Editing a minibinder against glutathione peroxidase

The target is glutathione peroxidase from Erythrobacteraceae.

Target sequence: MTDDTKAEETKPQTPPMQLSVNPKSQHFDVDVLQRGVGIKFKDRVRTDIEEYNIPEGWVRVQAGKTVDRNGNPLTLKLNGPVEAWFEDLGDNPPVAKAG

Starting binder sequence: SNLFPIFIELFALALEEDEDELFFRLTELFTQGVTLKEFIREFEKVAKENLEAATKFIEMFEEIIKKGEISFEGDEEYFEEFLEELKEIIKELQ

Folding the sequences together gives this model.
Amino acid sequence: MTDDTKAEETKPQTPPMQLSVNPKSQHFDVDVLQRGVGIKFKDRVRTDIEEYNIPEGWVRVQAGKTVDRNGNPLTLKLNGPVEAWFEDLGDNPPVAKAG
Amino acid sequence: SNLFPIFIELFALALEEDEDELFFRLTELFTQGVTLKEFIREFEKVAKENLEAATKFIEMFEEIIKKGEISFEGDEEYFEEFLEELKEIIKELQ
Repeated sequence: MTDDTKAEETKPQTPPMQLSVNPKSQHFDVDVLQRGVGIKFKDRVRTDIEEYNIPEGWVRVQAGKTVDRNGNPLTLKLNGPVEAWFEDLGDNPPVAKAG
Repeated sequence: SNLFPIFIELFALALEEDEDELFFRLTELFTQGVTLKEFIREFEKVAKENLEAATKFIEMFEEIIKKGEISFEGDEEYFEEFLEELKEIIKELQ
């Protein structure tokens, strides 16, 4: 007799504490990203975030389309409070935040 | 697209010393696809019309960086050259 009880999987109610849209990042997660993730940074909603870290309080954004002298995109790291939620959960989703 | 009105708003925010709104609008401008060369070009156009506002804007931009609210990743020397070019524009207009 196997003890392989199927646990009923529910989708997470809050986004992960760190998330990136960059496929080469260890924090890339296509299943999370496909649900839509709303992000608030310093109390304002932003739609241009490429990566966030809630415990450390930062986001990354690209500074335009200009590459540096080595061909790498120029990236800004903005420091401040971060909150995130899943956009597929309606009007008052649970919010991932520090603390 | 048309960056002139955006720079007019940034300069007005600098004159009002509204650092939080300046931070938000400035960082949005960068992510909307403006290149550093486009930024320099439009900054110069508006600075020619209001040097006082352009000077205040650069002071506040540098203060935001100094506070650690913005960090640049990648080619930091390239960004430093960008900032120096903005300052050189101010010096040439004085």

All structures and binding effects described here come from computation rather than experiment.

Problem. The first variant combines Leu13→Lys and Leu36→Tyr in the binder. Leu13, in helix 1, has no stable target contact, while Leu36, in helix 3, rests on target Leu74. What happens to binding?

Solution. Computed binding goes down, so the starting design remains the baseline. Lys13 stays out of the interface, Tyr36 meets target Arg69 instead, and binder Thr31 loses its hydrogen bond to target Asp48. Neither edit can be blamed alone.

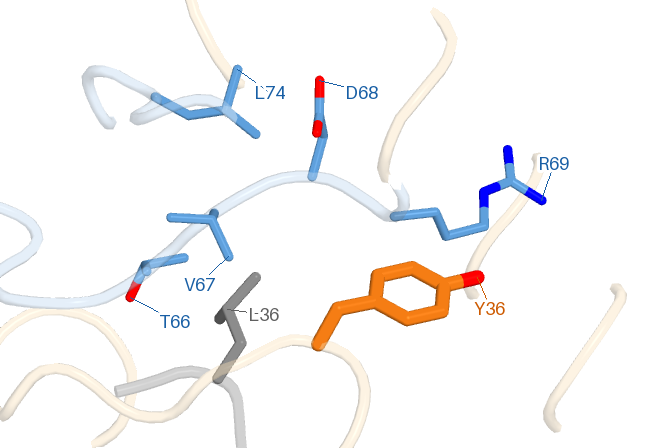
Leu36→Tyr is shown with the old side chain in gray, the new one in orange and target residues, including Arg69 and Leu74, in blue. Throughout, dashed lines are the polar contacts of just the one model drawn; the text follows the consensus of the predictions, so the two can differ.

Problem. What if Leu36→Trp alone replaces the leucine touching target Leu74?

Solution. The edit is predicted to be harmless, but brings no gain and is not kept. Trp36 lies against target Arg69, while binder Phe72 reaches target Thr66 and Leu74, perhaps making up for the missing leucine.

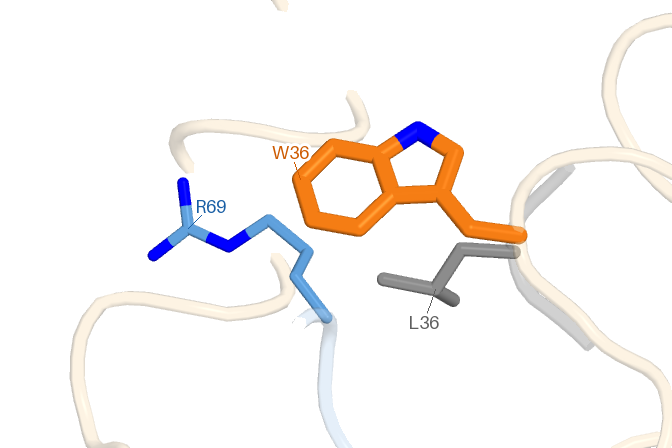
Leu36→Trp appears beside target Arg69, with the old binder laid onto the new pose.

Problem. Binder Thr27, in helix 2, hydrogen-bonds to target Arg46 and touches target Leu78. Can the similarly shaped side chain of Thr27→Val do the job?

Solution. The predicted loss is large, and the variant has no reliable placement on the target. Valine puts a methyl where threonine has a hydroxyl, which suggests that the bond to the arginine matters.

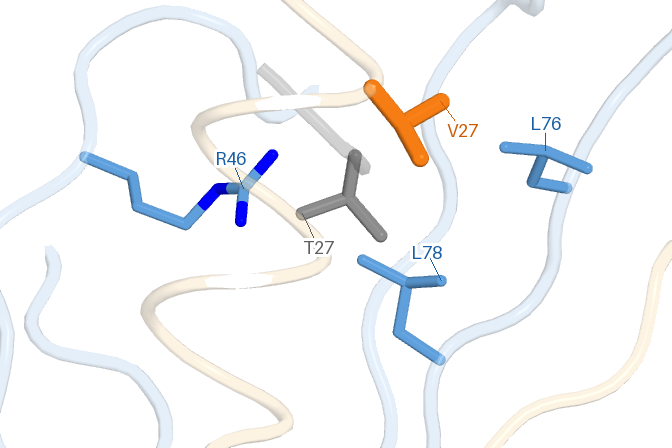
Thr27→Val is laid onto the baseline pose among target Arg46, Leu76 and Leu78.

Problem. Binder Phe72, in strand 1, sits against target Leu76, and binder Glu77, in helix 5, grazes target Arg69. How do Phe72→Gln and Glu77→Asp fare?

Solution. Together they are predicted to diminish binding. Gln72 leaves target Leu76 for Leu74 and Thr75, hydrogen-bonding to the latter's backbone, and Asp77 has no lasting contact. The new polar bond may not repay the lost aromatic packing, though the edits are not separated.

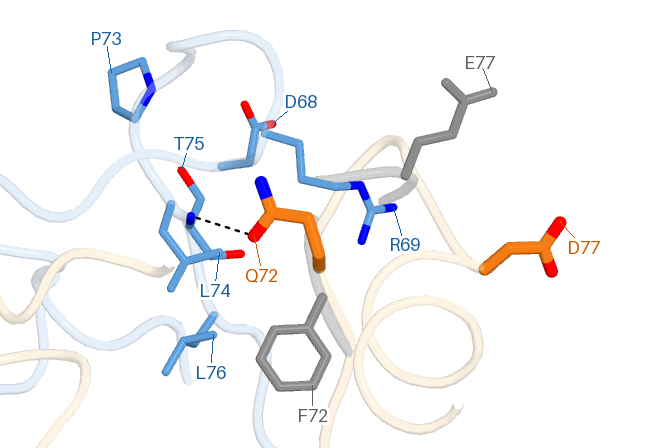
Phe72→Gln and Glu77→Asp are shown with target Arg69, Leu74, Thr75 and Leu76.

Problem. Binder Asp20, in helix 2, only brushes target Arg44. What does Asp20→Tyr do?

Solution. Computed binding goes down sharply, and no dependable bound arrangement emerges. So faint an original contact does not explain this. Possibly a negative charge suits the nearby basic target residues better than a bulky ring.

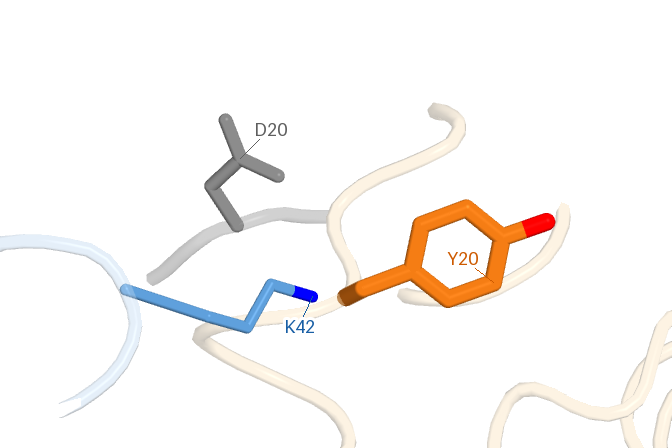
Asp20→Tyr is shown near target Lys42.

Problem. Binder Thr31, in helix 2, hydrogen-bonds to target Asp48 and touches target Val61. Binder Ser71, in strand 1, pairs backbones with target Lys77. What follows from Thr31→Leu with Ser71→Asp?

Solution. The pair is predicted to be very harmful, leaving the binder's position uncertain. Leucine may crowd its site, or aspartate, a poor strand former, may disturb the pairing. The threonine's hydrogen bond is unlikely to be the whole reason, since the Leu36→Trp variant loses it at no predicted cost.

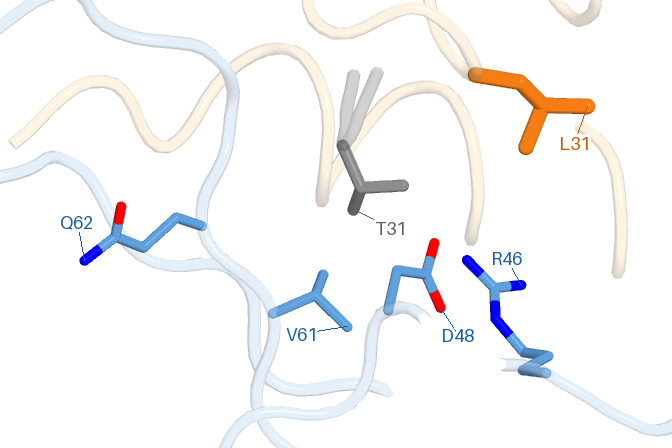
Thr31→Leu is overlaid on the baseline pose beside target Arg46, Asp48, Val61 and Gln62.

Problem. Binder Phe72 contacts target Leu76, and binder Tyr78, in helix 5, leans on target Asp68 and Arg69. What is the effect of Phe72→Tyr with Tyr78→Pro?

Solution. The result is a large predicted loss. Tyr72 retains target Leu76 and adds Leu74, but Pro78 makes no stable contact. Proline lacks the backbone hydrogen bond donor that a helix uses, making it the likelier culprit, although it is not tested alone.

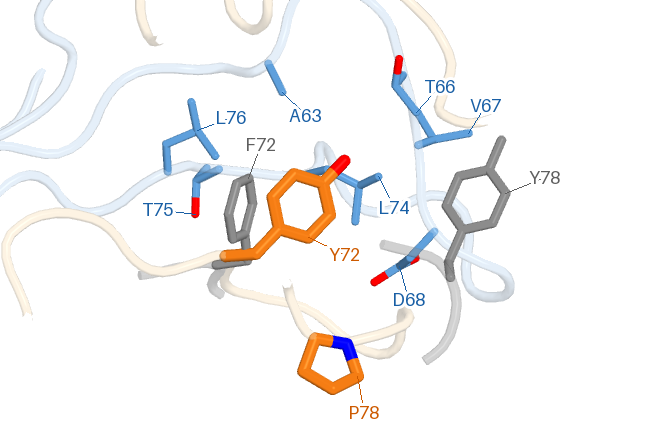
Phe72→Tyr and Tyr78→Pro appear with target residues including Asp68, Leu74 and Leu76.

Problem. Binder Phe30, in helix 2, touches target Leu76, and binder Ile70, in strand 1, touches target Leu78. What happens when Phe30→Leu and Ile70→Ala shrink both?

Solution. Computed binding holds about level, and the baseline stays. Ala70 only skims the target strand, but the backbone of Leu30 hydrogen-bonds to target Thr66, and binder Thr27 and Thr31 reach target Leu76. These additions may offset the lost packing.

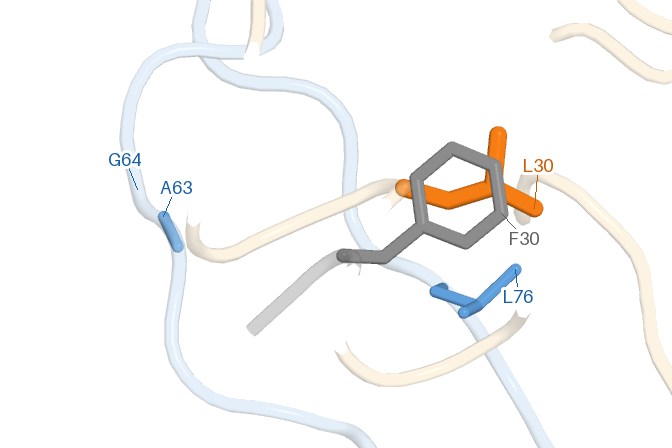
Phe30→Leu is shown with target Ala63, Gly64 and Leu76.

Problem. Phe30→Leu again replaces the ring on target Leu76, now with Val34→Ile at a binder loop position that has no stable target contact. Does this pairing change anything?

Solution. It is predicted to be neutral and is not carried forward. Leu30 still covers target Leu76, and the backbone of Ile34 hydrogen-bonds to target Thr66. A smaller hydrophobic side chain seems sufficient at binder position 30.

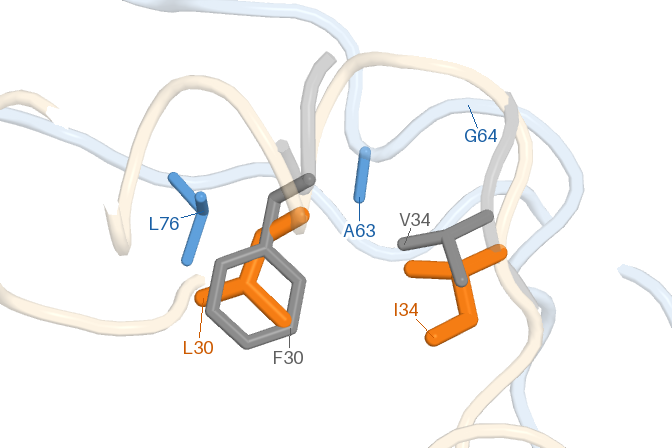
Phe30→Leu and Val34→Ile are drawn with target Ala63, Gly64 and Leu76.

Problem. Leu36→Ala removes most of the binder side chain that touches target Leu74. How does binding respond?

Solution. There is essentially no predicted change, and the baseline keeps its leucine. Ala36 falls out of contact, while binder Phe72 picks up target Ala63 and Thr66. The leucine's packing therefore looks dispensable in this design.

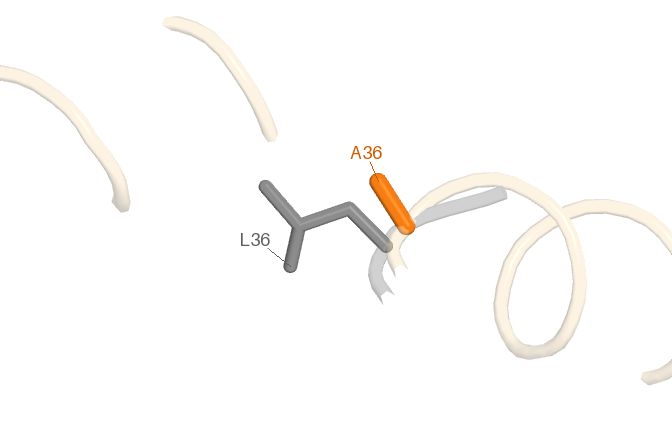
Leu36→Ala is shown with the old binder laid onto the new pose and no target residue near enough to draw.

Problem. Binder Glu69, in a loop, forms a salt bridge with target Lys42 and pairs backbones with target Asn79. Its neighbor Ile70 rests on target Leu78. What do Glu69→Asp and Ile70→Leu do together?

Solution. They are predicted to be harmful. Asp69 preserves the bridge and the pairing, and Leu70 touches target Leu76 and Leu78, so local contacts do not explain the loss. Binder Thr31 and Leu36 lose contacts, but they also do so in neutral variants.

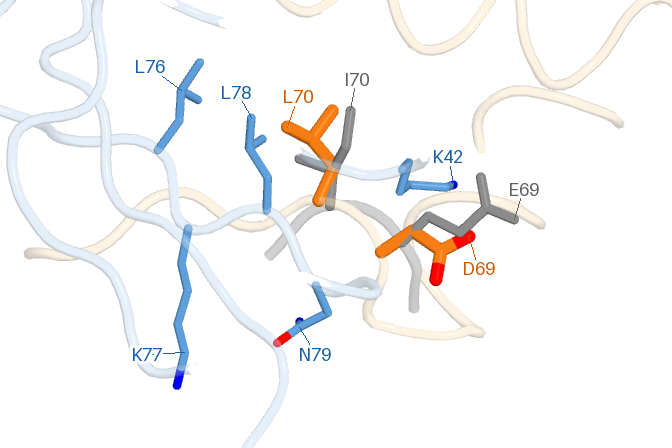
Glu69→Asp and Ile70→Leu are shown with target Lys42 and Leu76 through Asn79.

Problem. Glu69→Arg reverses the charge of the binder residue that bridges to target Lys42. What is the consequence?

Solution. Computed binding goes down steeply. The backbone bond to target Asn79 survives, but Arg69 now sets a positive charge beside the lysine, and binder Phe23 loses target Leu78. Repulsion in place of attraction is the probable cause.

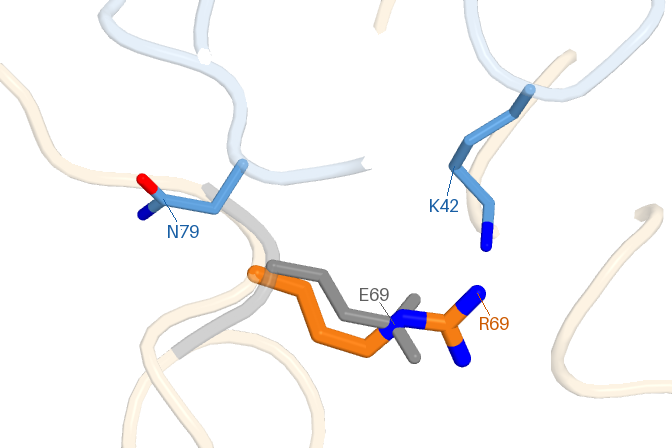
Glu69→Arg is drawn next to target Lys42 and Asn79.

Problem. Binder Phe24, in helix 2, lies against target Arg44, and binder Leu36 against target Leu74. How does a variant with Phe24→Gln and Leu36→Ala compare with the baseline?

Solution. It shows a predicted loss, even though Gln24 keeps target Arg44 and hydrogen-bonds to target Arg46. Ala36 is again out of contact. Because Leu36→Ala is neutral alone, the loss probably stems from removing the aromatic ring, at least in this combination.

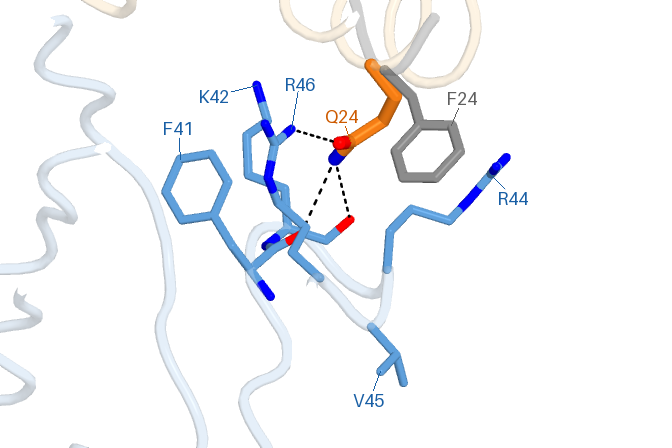
Phe24→Gln appears among target Phe41, Lys42, Arg44 and Arg46.

Problem. Binder Asp20 grazes target Arg44, and binder Ser71 holds target Lys77 through the backbone. What comes of Asp20→Glu with Ser71→Ile?

Solution. Computed binding goes up, and both edits enter the baseline. Glu20 brushes target Lys42, Ile71 adds packing against target Lys77 to its backbone bond, and binder Glu73 gains a hydrogen bond to target Thr75. Isoleucine favors strands and can lie along a lysine's hydrocarbon stem, which may explain the gain, but the glutamate could also contribute.

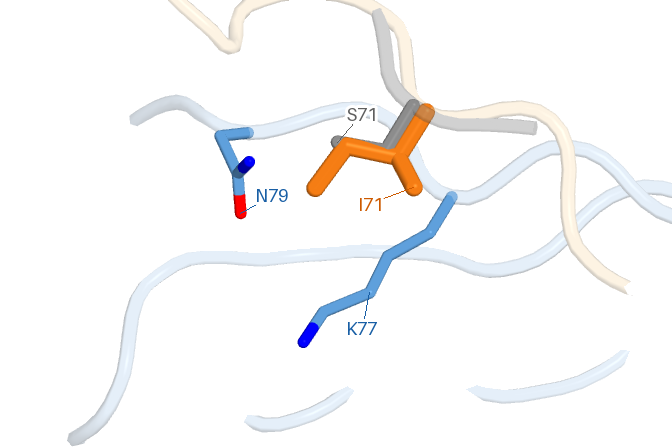
Ser71→Ile is shown with target Lys77 and Asn79.

Problem. In this baseline, binder Tyr78 rests on target Asp68 and Arg69. What does Tyr78→Ile bring?

Solution. The edit is predicted to boost binding and joins the baseline. Ile78 keeps target Asp68 and trades Arg69 for Leu74, while the backbone of binder Leu36 gains a hydrogen bond to target Thr66. Unlike proline, isoleucine probably preserves the helix while offering the target leucine a hydrophobic partner.

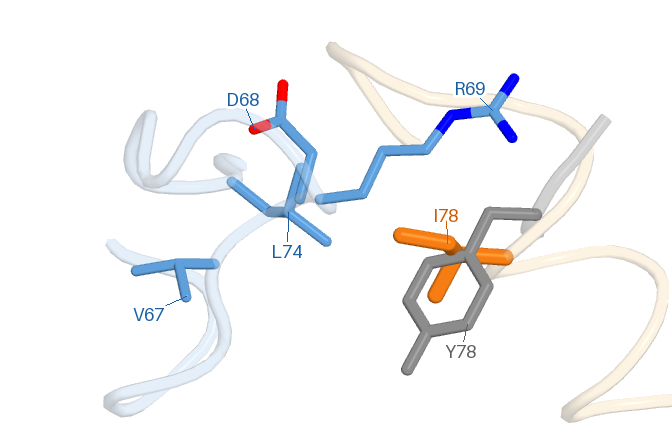
Tyr78→Ile is drawn with target Val67, Asp68, Arg69 and Leu74.

Problem. Binder Leu36 now touches and hydrogen-bonds to target Thr66, while binder Glu85, in helix 5, has no lasting target contact. What about Leu36→Tyr with Glu85→Asp?

Solution. The pair is predicted to diminish binding greatly, yields no trustworthy complex and is dropped. Tyrosine might crowd the target loop, but the starting design tolerates the larger tryptophan, so size alone is a weak explanation. Aspartate might also weaken helix 5.

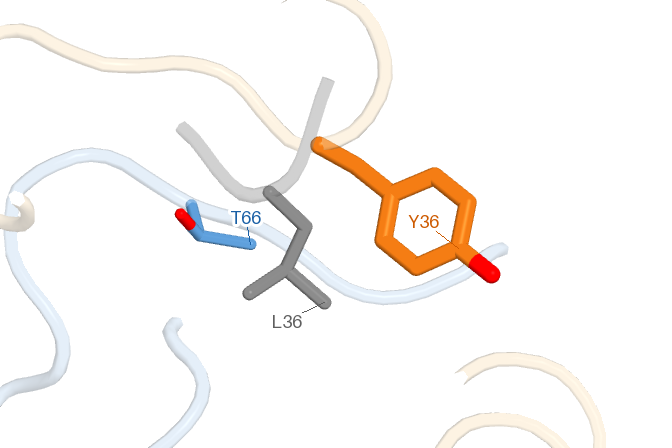
Leu36→Tyr is shown beside target Thr66.

Problem. Binder Leu10, in helix 1, has no stable target contact. Binder Phe30 now touches target Ala63 and Leu76 and pairs backbones with target Gly64. How do Leu10→Ala and Phe30→Met fare?

Solution. Computed binding is about unchanged, and the baseline stands. Met30 gives up target Ala63 but keeps Gly64 and Leu76, again suggesting that this position accepts several hydrophobic side chains.

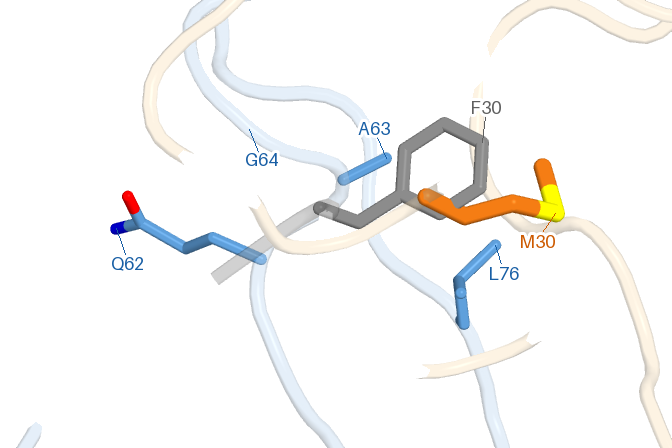
Phe30→Met appears with target Gln62, Ala63, Gly64 and Leu76.

The best design overall carries Asp20→Glu, Ser71→Ile and Tyr78→Ile. It shows a large predicted gain over the start, and its interface is modelled with confidence.

Final binder sequence: SNLFPIFIELFALALEEDEEELFFRLTELFTQGVTLKEFIREFEKVAKENLEAATKFIEMFEEIIKKGEIIFEGDEEIFEEFLEELKEIIKELQ

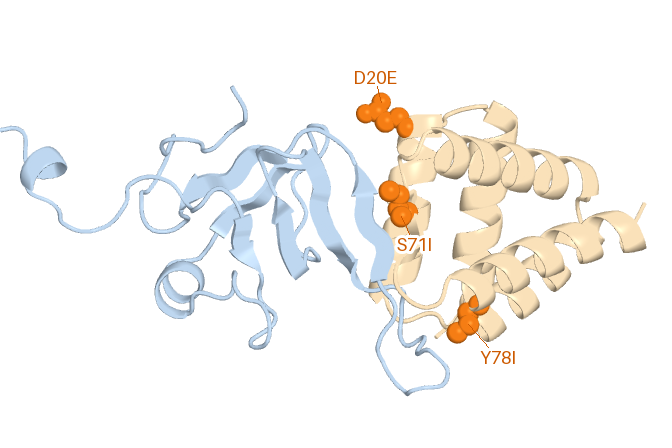
The final complex is shown with the target in pale blue, the binder in pale orange and the side chains that differ from the start as orange spheres.

Against this target, the predictions favor a binder whose residues 69 to 73 pair backbones with the target strand from Thr75 to Asn79. Binder Ile70 and Phe72 cover the target's Leu76 and Leu78, flanked by binder Glu69 and Glu73, which bridge to target Lys42 and Arg60 respectively. Isoleucine is favored at binder position 78, facing target Leu74, and at position 71 in company with Glu20.

Binder helix 2 carries much of the remaining interface. The predictions favor aromatic Phe23 and Phe24 over target Phe41, a hydroxyl at position 27 for target Arg46, and acidic residues at positions 20 and 21 near target Lys42 and Arg44. Binder position 30 tolerates leucine or methionine in the combinations tried. Position 36 is permissive in the starting design, but leucine is the safer choice once it engages target Thr66.

The predictions argue most clearly against a positive charge at binder position 69, valine at 27 and tyrosine at 20. With less certainty, because the edits come in pairs, they also disfavor proline at 78, glutamine at 24 or 72, tyrosine at 36, Leu31 with Asp71, and Asp69 with Leu70.